# Side-chain replacements in a minibinder against a DUF3850 protein

The target was a DUF3850 domain-containing protein from Paenibacillus.

Target sequence: MNNQVKHELKILPEYFQAVWNGTKTFEVRKNDRNYAVGDTLVLKEWKPEDGYTGSGLVRRVSYMLDDSEYVKEGFVILGLVDSVPNIKPGDKVWIIDSADSSFFGKEGIVESISNTDILRARLKGVVGDWPLTSLEVVE

Starting binder sequence: MKILAQYGRFVAYEDDGFIYDSFPFEEDGERKVRILQRRPGSNNYIFRDRNLRRQSPSSYVVRTKGKKFELVNDKLSVSEV

The two are predicted to dock like this:
Amino acid sequence: MNNQVKHELKILPEYFQAVWNGTKTFEVRKNDRNYAVGDTLVLKEWKPEDGYTGSGLVRRVSYMLDDSEYVKEGFVILGLVDSVPNIKPGDKVWIIDSADSSFFGKEGIVESISNTDILRARLKGVVGDWPLTSLEVVE
Amino acid sequence: MKILAQYGRFVAYEDDGFIYDSFPFEEDGERKVRILQRRPGSNNYIFRDRNLRRQSPSSYVVRTKGKKFELVNDKLSVSEV
């Protein structure tokens, strides 16, 4: 299982906006990072003149196309889906994003979901309340 | 702006049809706030990171997109500017 693999990628503002609004559901990249279905992509908005803007998106690779008949050799087309599945009490999850890197990859069983207008999970045996965007269900 | 929830370091709020979840973090020795923006009913977020400026040994602030984020004694608050 490679759900802990996270690729940080630069993305120009036009394409960042298209991924955010849903019109662009794929990425074309050099196949130099050993991409796999299930990997996480962190698309960081980046401008040539200013560098990183501080904004980013998280997606999960749902499909890969690297057949050299249809894709330039050395490149891959990565299909993108939303990175956070439905999460319910009893699910086993991994922490995939945290301000404190010591939590990255930590597993927990979802104890409860906040019902106060934000989507957060409390995990058995793990300190903190975790935004659902920071979690991934372990199969 | 409507505050939806607050737990010490974390503040969730609703503004302009989006739901936001915000929390402080530290990267490369700099104190920052991460702001997650999502549409209601969506698991997709944009994250936005902004540097907090120190006002005192225990107090940090940033203003961004019409909001003021204050971190005082490790408690985060959000208000409109």

None of these binders was made or assayed, and all structures and binding effects are computed predictions.

(1) Leu4Tyr/Phe47Leu was predicted to bind far worse than the starting design, which remained the parent. Binder Leu4 had no consistent target contact, whereas Phe47, on strand 5, lay against target Val42, Gly56, Leu57 and Val58 and shared a backbone hydrogen bond with Gly56. The variant could not be placed reliably. A smaller leucine may have covered this hydrophobic patch poorly, although the two replacements were not separated.

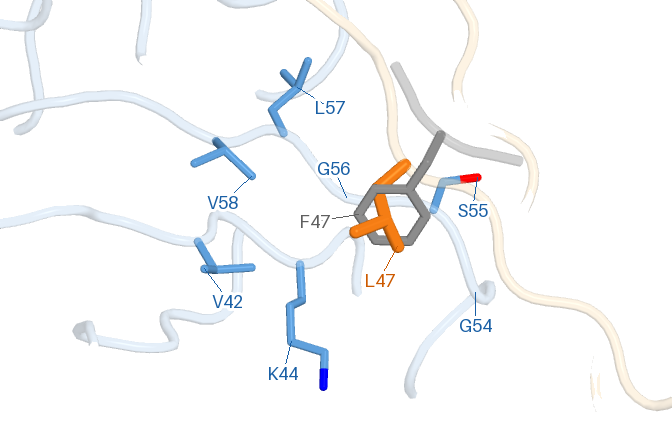
Phe47Leu beside target Val42 and Gly54 to Val58, with the old side chain gray, the new one orange and target residues blue. Each close-up shows one of several predicted models, with close polar atoms joined by dashes; only those that persist from model to model count as bonds in the text.

(2) Phe47Asn/Arg48Ser was predicted to weaken binding severely. It put a small polar amide in place of the ring covering the target's hydrophobic patch, and removed the arginine that had hydrogen-bonded to target Ser55. No dependable binding geometry emerged, suggesting that this stretch of strand 5 helped anchor the binder.

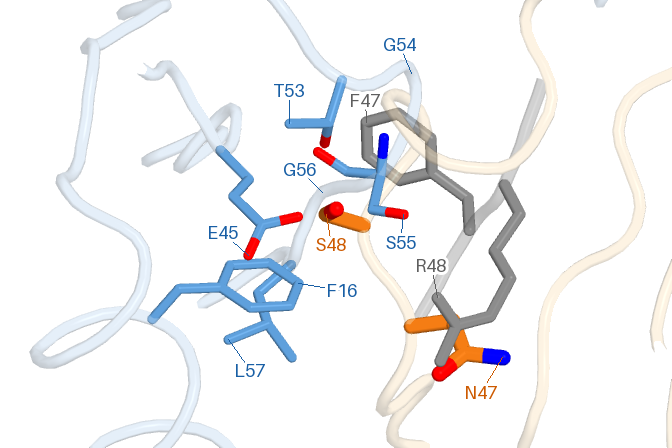
Phe47Asn/Arg48Ser laid onto the parent's pose, near target Phe16 and Thr53 to Leu57.

(3) With Phe47Trp, predicted binding was essentially unchanged. Tryptophan kept the packing partners of phenylalanine and the backbone hydrogen bond to target Gly56, while the binder shifted and brought its Phe18 and Gln37 against target Trp20. The site apparently accepted a larger aromatic ring without rewarding it, and Phe47 was retained.

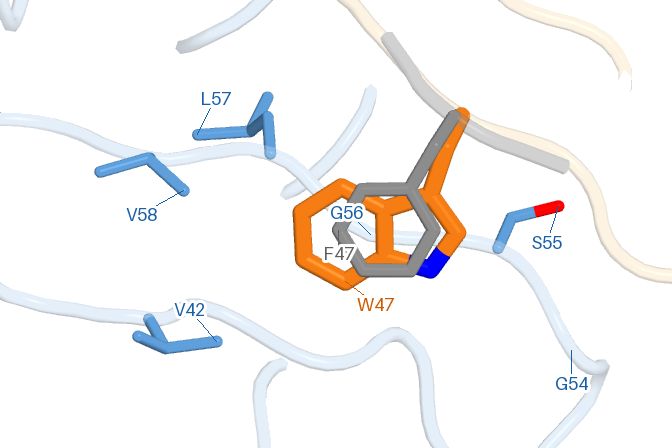
Phe47Trp near target Val42, Gly56, Leu57 and Val58, with the parent laid onto the new pose.

(4) Asn44Asp was predicted to strengthen binding, and this variant became the parent. The loop asparagine had hydrogen-bonded to target Arg59 and Asp82. Aspartate formed a salt bridge with Arg59 and rested against target Trp20 and Asp82, and in the adjusted pose binder Arg39 gained a hydrogen bond to the Trp20 backbone. These gains presumably outweighed the repulsion between the new carboxylate and Asp82.

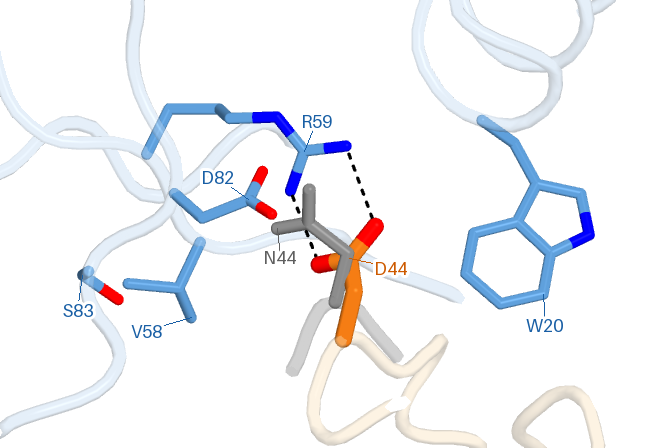
Asn44Asp among target Trp20, Arg59 and Asp82.

(5) Tyr45Phe was predicted to be harmless but brought no benefit, and was not kept. The loop tyrosine had touched target Thr133, whereas phenylalanine leaned on target Val58. Since the two side chains differ only by a hydroxyl, that group appeared dispensable here.

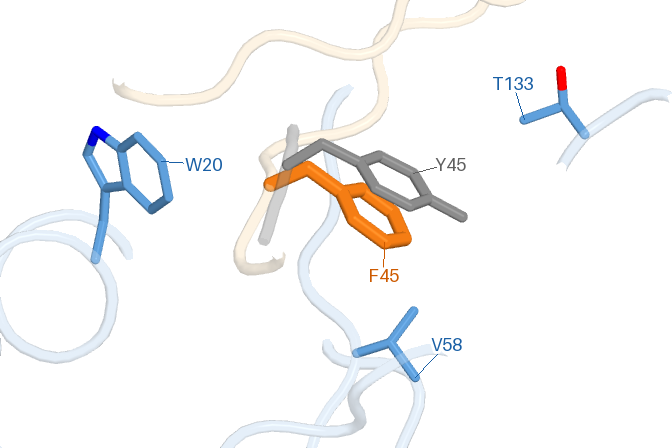
Tyr45Phe with target Trp20, Val58 and Thr133.

(6) Predicted binding was improved by Tyr7Arg/Glu27Arg, and both replacements were carried forward. Binder Tyr7 had lain against target Gly128 and Asp129, hydrogen-bonding to the latter's backbone. Arg7 instead made a salt bridge with Asp129, despite the nearby positive charge of target Arg122. Glu27 had lacked a stable partner, and Arg27 just reached target Asp97. Binder Phe10, Ala12 and Phe23 also settled against target Arg120, Ile118 and Pro131, respectively. Both arginines faced acidic residues, but their shares of the gain were not resolved.

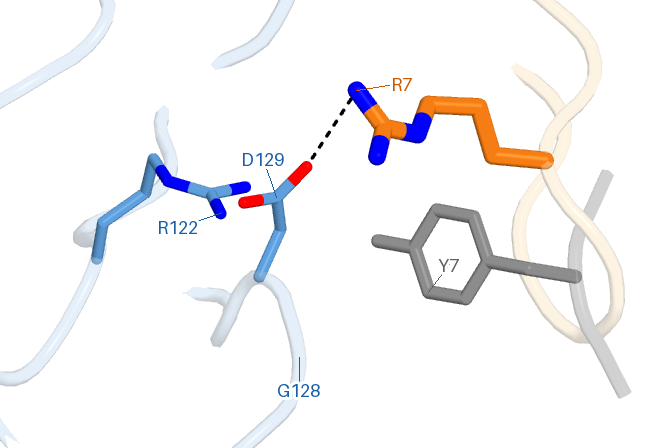
Tyr7Arg beside target Arg122, Gly128 and Asp129.

(7) Ala5His/Asp44Glu greatly reduced predicted binding. Binder Ala5 had grazed target Ile118, and histidine found no lasting contact. Glu44 preserved the salt bridge to target Arg59, but the binder moved, losing the contacts of its Arg7, Phe10 and Ala12 with target Asp129, Arg120 and Ile118. Either the added bulk on strand 1 or the longer acid could have displaced it.

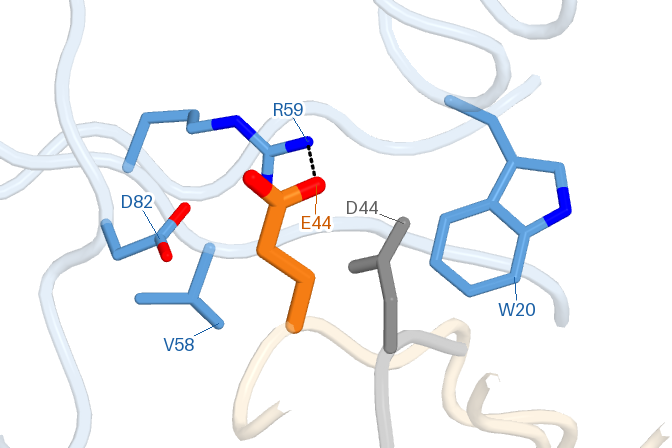
Asp44Glu with target Trp20, Val58, Arg59 and Asp82.

(8) The Asp21Tyr/Asp44Glu variant was predicted to bind much worse. Binder Asp21, on strand 3, had formed a salt bridge with target Arg120, whereas the uncharged tyrosine lay against target Ile96 and Phe104. Glu44 still paired with target Arg59. As the pose changed, binder Phe10 left Arg120 for Ile96, and binder Ala12 lost target Ile118. The new packing seemed a poor substitute for the old, though neither replacement could be blamed alone.

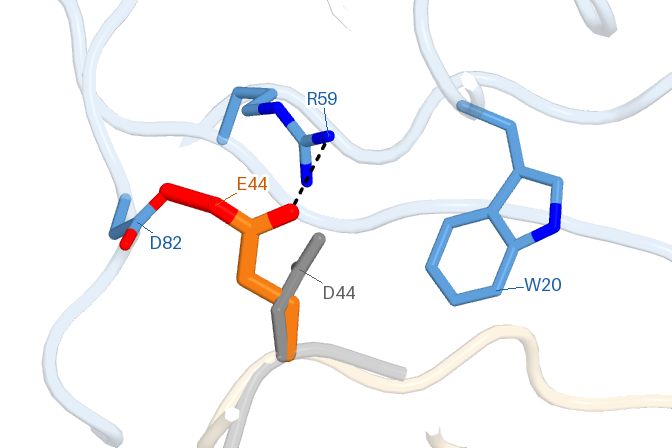
Asp44Glu near target Trp20, Arg59 and Asp82, with the parent superposed on the new pose.

(9) Arg31Lys/Asn43Lys was predicted to be helpful and gave the new parent. Neither residue at binder position 31 engaged the target steadily, and Lys43 lay against target Val84 and Leu119 as the loop asparagine had. Elsewhere, binder Glu26 gained a backbone-to-backbone hydrogen bond with target Ser98, while binder Arg7 lost its salt bridge. Contacts at the replaced positions did not explain the improvement.

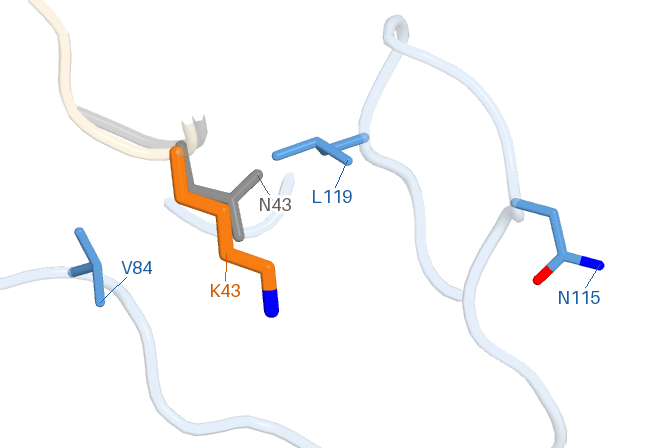
Asn43Lys beside target Val84, Asn115 and Leu119.

(10) Phe10Ile/Arg27Lys was predicted to weaken binding sharply. On strand 2, Phe10 had rested on target Arg120, whereas isoleucine met target Pro131. Arg27 formed a salt bridge with target Asp97 in this parent, but lysine held no contact, and the neighbouring backbone bond from binder Glu26 to target Ser98 disappeared. Preserving hydrophobicity and charge was apparently insufficient, perhaps because a flat ring suits an arginine surface or because lysine has a shorter reach.

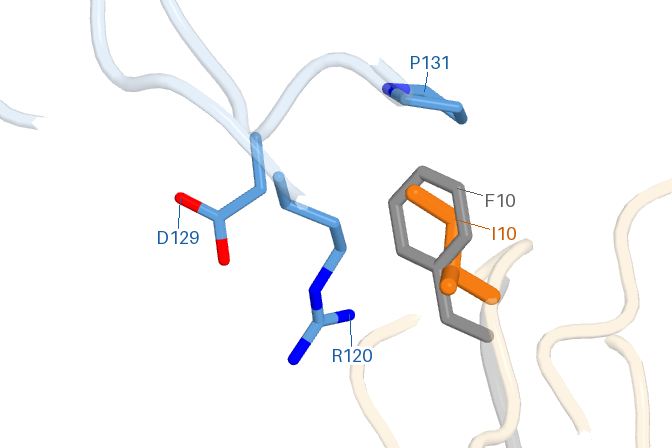
Phe10Ile with target Arg120, Asp129 and Pro131.

(11) Predicted binding was reduced by Glu26Asp/Asp44Glu. Binder position 26 exchanged its backbone hydrogen bond to target Ser98 for packing against target Ala99. Glu44 kept its ion pair with target Arg59, and binder Arg7 regained its own with target Asp129. The cost may have come from the lost hydrogen bond, the longer side chain at position 44, or both.

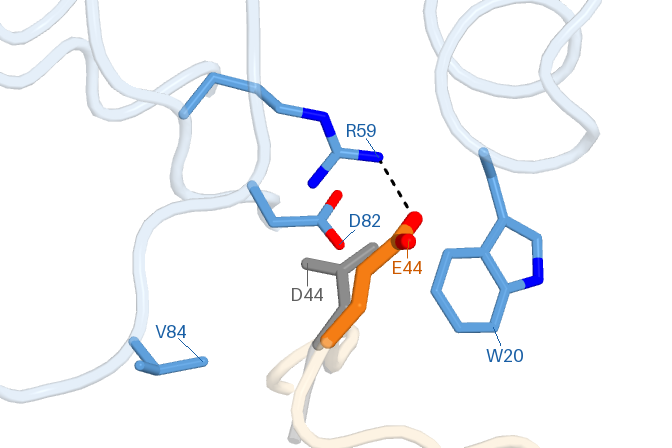
Asp44Glu among target Trp20, Arg59, Asp82 and Val84.

(12) Ile46Met left predicted binding about the same and was not adopted. Both side chains reached from strand 5 to target Phe16, Trp20 and Leu57, and binder Gln37 additionally met Trp20 in the variant. This nonpolar surface seemed to accept branched and flexible hydrophobic residues equally.

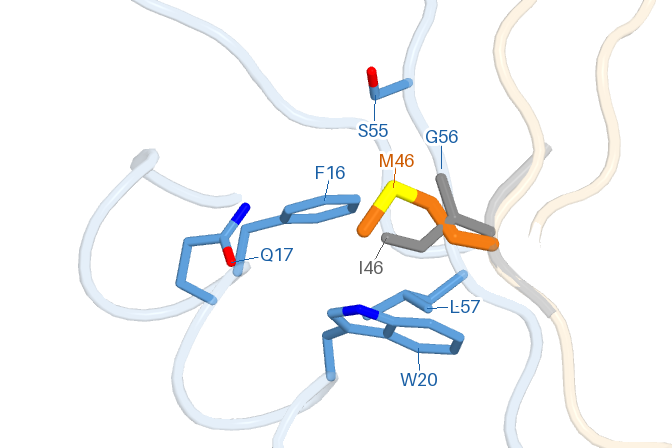
Ile46Met beside target Phe16, Trp20 and Leu57.

(13) Arg27Glu, a return to the starting residue, was predicted to be very harmful. The salt bridge to target Asp97 vanished and glutamate found no other partner. Binder Glu26 lost its bond to target Ser98, and binder Ala12 and Phe18 parted from target Ile118 and Trp20. This single replacement isolated position 27, where arginine probably helped secure strand 3 against an acidic loop that would repel glutamate.

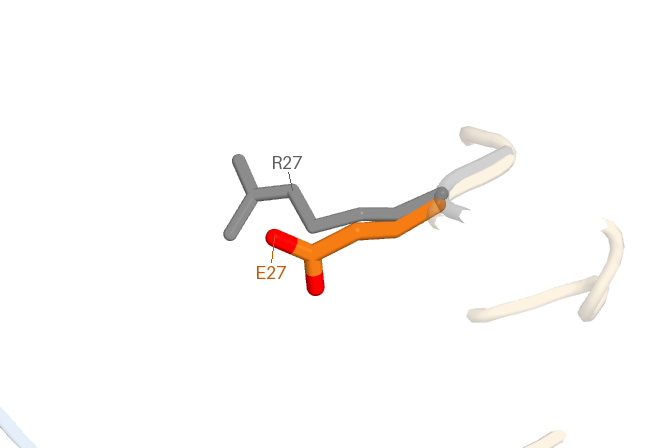
Arg27Glu with the parent laid onto the new pose and no target residue near enough to draw.

(14) With Pro24Ala/Asp44Glu, predicted binding was greatly reduced. Binder Pro24 had sat against target Ala99, whereas alanine only brushed target Trp94. Glu44 again kept its salt bridge, but the binder shifted toward target Ser102 and Phe104, giving up packing on target Arg120, Ile118 and Trp20. Proline's rigidity may have shaped strand 3, although Asp44Glu had also accompanied earlier losses.

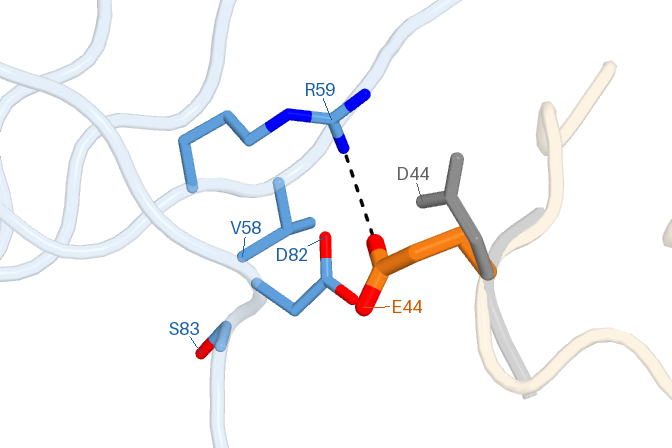
Asp44Glu near target Val58, Arg59, Asp82 and Ser83, with the parent overlaid on the new pose.

(15) Leu4Phe was predicted to be neutral, and the parent was kept. The larger ring turned a glancing contact with target Ile118 into fuller packing, and binder Arg7 paired again with target Asp129. However, binder Arg38 and Gly41 lost their contacts with target Leu119 and Asp117, so gains and losses may have cancelled.

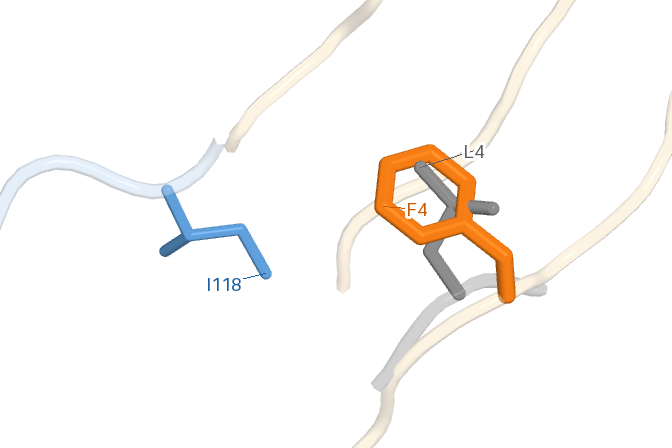
Leu4Phe next to target Ile118.

(16) Ala12Ser/Arg27Leu was predicted to bind far worse. Binder Ala12 had touched target Ile118 and Arg27 had paired with target Asp97, but neither new residue held a contact. The binder moved, and its Phe10, Phe18 and Ile19 lost their packing too. Removing the arginine could have sufficed, in line with variant 13, though a polar serine probably also suited Ile118 poorly.

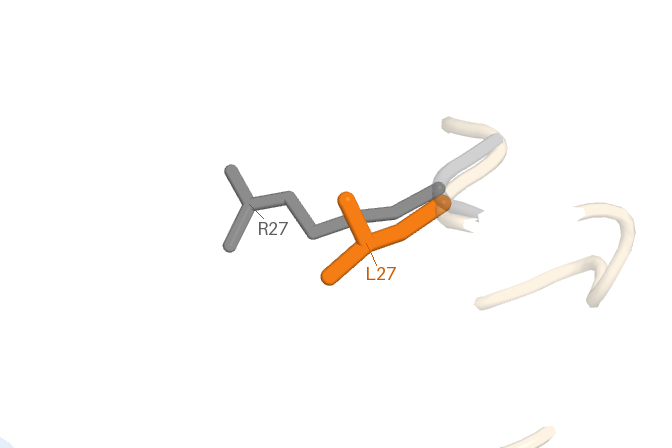
Arg27Leu with the parent superposed on the new pose and no target residue within drawing distance.

(17) Gln37Asp/Arg50Ala was predicted to weaken binding greatly. Binder position 37 only skimmed target Trp20 before and after, while alanine lost the hydrogen bond that Arg50 had made to the backbone of target Thr53. The pose shifted, and binder Glu26 and Arg27 detached from target Ser98 and Asp97. A loosened strand 5 or the more negative overall charge might have been responsible.

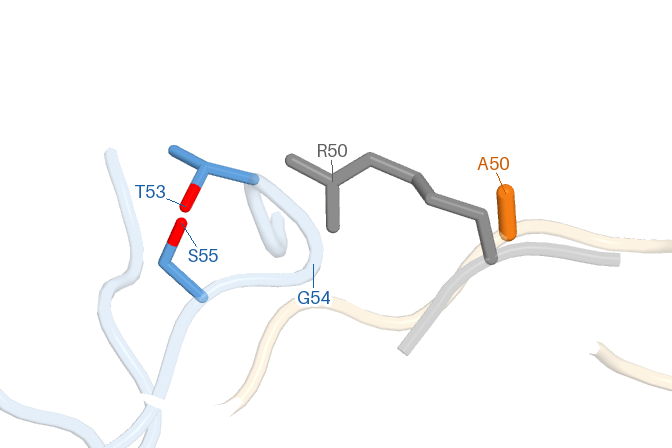
Arg50Ala beside target Thr53, Gly54 and Ser55.

(18) Asp21Arg was predicted to be harmful. The charge reversal removed the salt bridge with target Arg120, and the new arginine instead paired with target Asp97, lay against target Ile96 and hydrogen-bonded to its backbone. In the shifted pose, binder Phe10, Ala12 and Ile19 left target Arg120, Ile118 and Asp117. As with tyrosine at this position, new local contacts seemed not to repay the loss of the original arrangement.

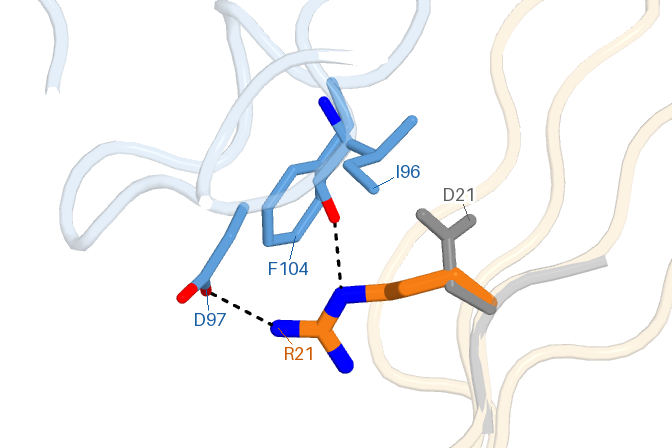
Asp21Arg near target Ile96, Asp97 and Phe104, with the parent laid onto the new pose.

The best design overall was variant 9, which carried Tyr7Arg/Glu27Arg/Arg31Lys/Asn43Lys/Asn44Asp and was predicted to bind far better than the starting design, with a confidently modelled interface.

Final binder sequence: MKILAQRGRFVAYEDDGFIYDSFPFERDGEKKVRILQRRPGSKDYIFRDRNLRRQSPSSYVVRTKGKKFELVNDKLSVSEV

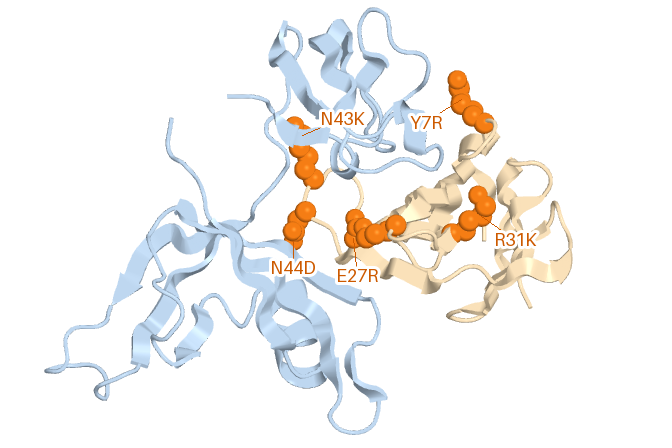
The final complex, with the target pale blue, the binder pale orange and side chains that differ from the start as orange spheres.

Taken together, the predictions favored a binder whose strand 5 paired with the target backbone at Gly54 and Gly56 and covered the adjoining nonpolar surface. Binder position 47 suited an aromatic ring, phenylalanine or tryptophan, against target Val42, Leu57 and Val58. Position 46 suited isoleucine or methionine against target Phe16 and Trp20. Beyond this strand, they favored complementary charges: binder Asp44 facing target Arg59, binder Asp21 facing target Arg120, and binder Arg27 facing target Asp97, each supported by a single replacement. Paired replacements gave less direct support for keeping binder Phe10, Ala12, Pro24, Glu26, Arg48 and Arg50.

The predictions disfavored reversing the charge of binder Asp21 or Arg27, and every variant that removed Arg27 or the ring at position 47 fared much worse. Glutamate at position 44 appeared only in variants with reduced predicted binding, although it was never examined alone. An added contact was not in itself a benefit: the salt bridge from binder Arg7 to target Asp129 came and went without tracking the outcome, and poses that gained target Phe104 at the expense of Ile118 and Arg120 were consistently predicted to bind worse.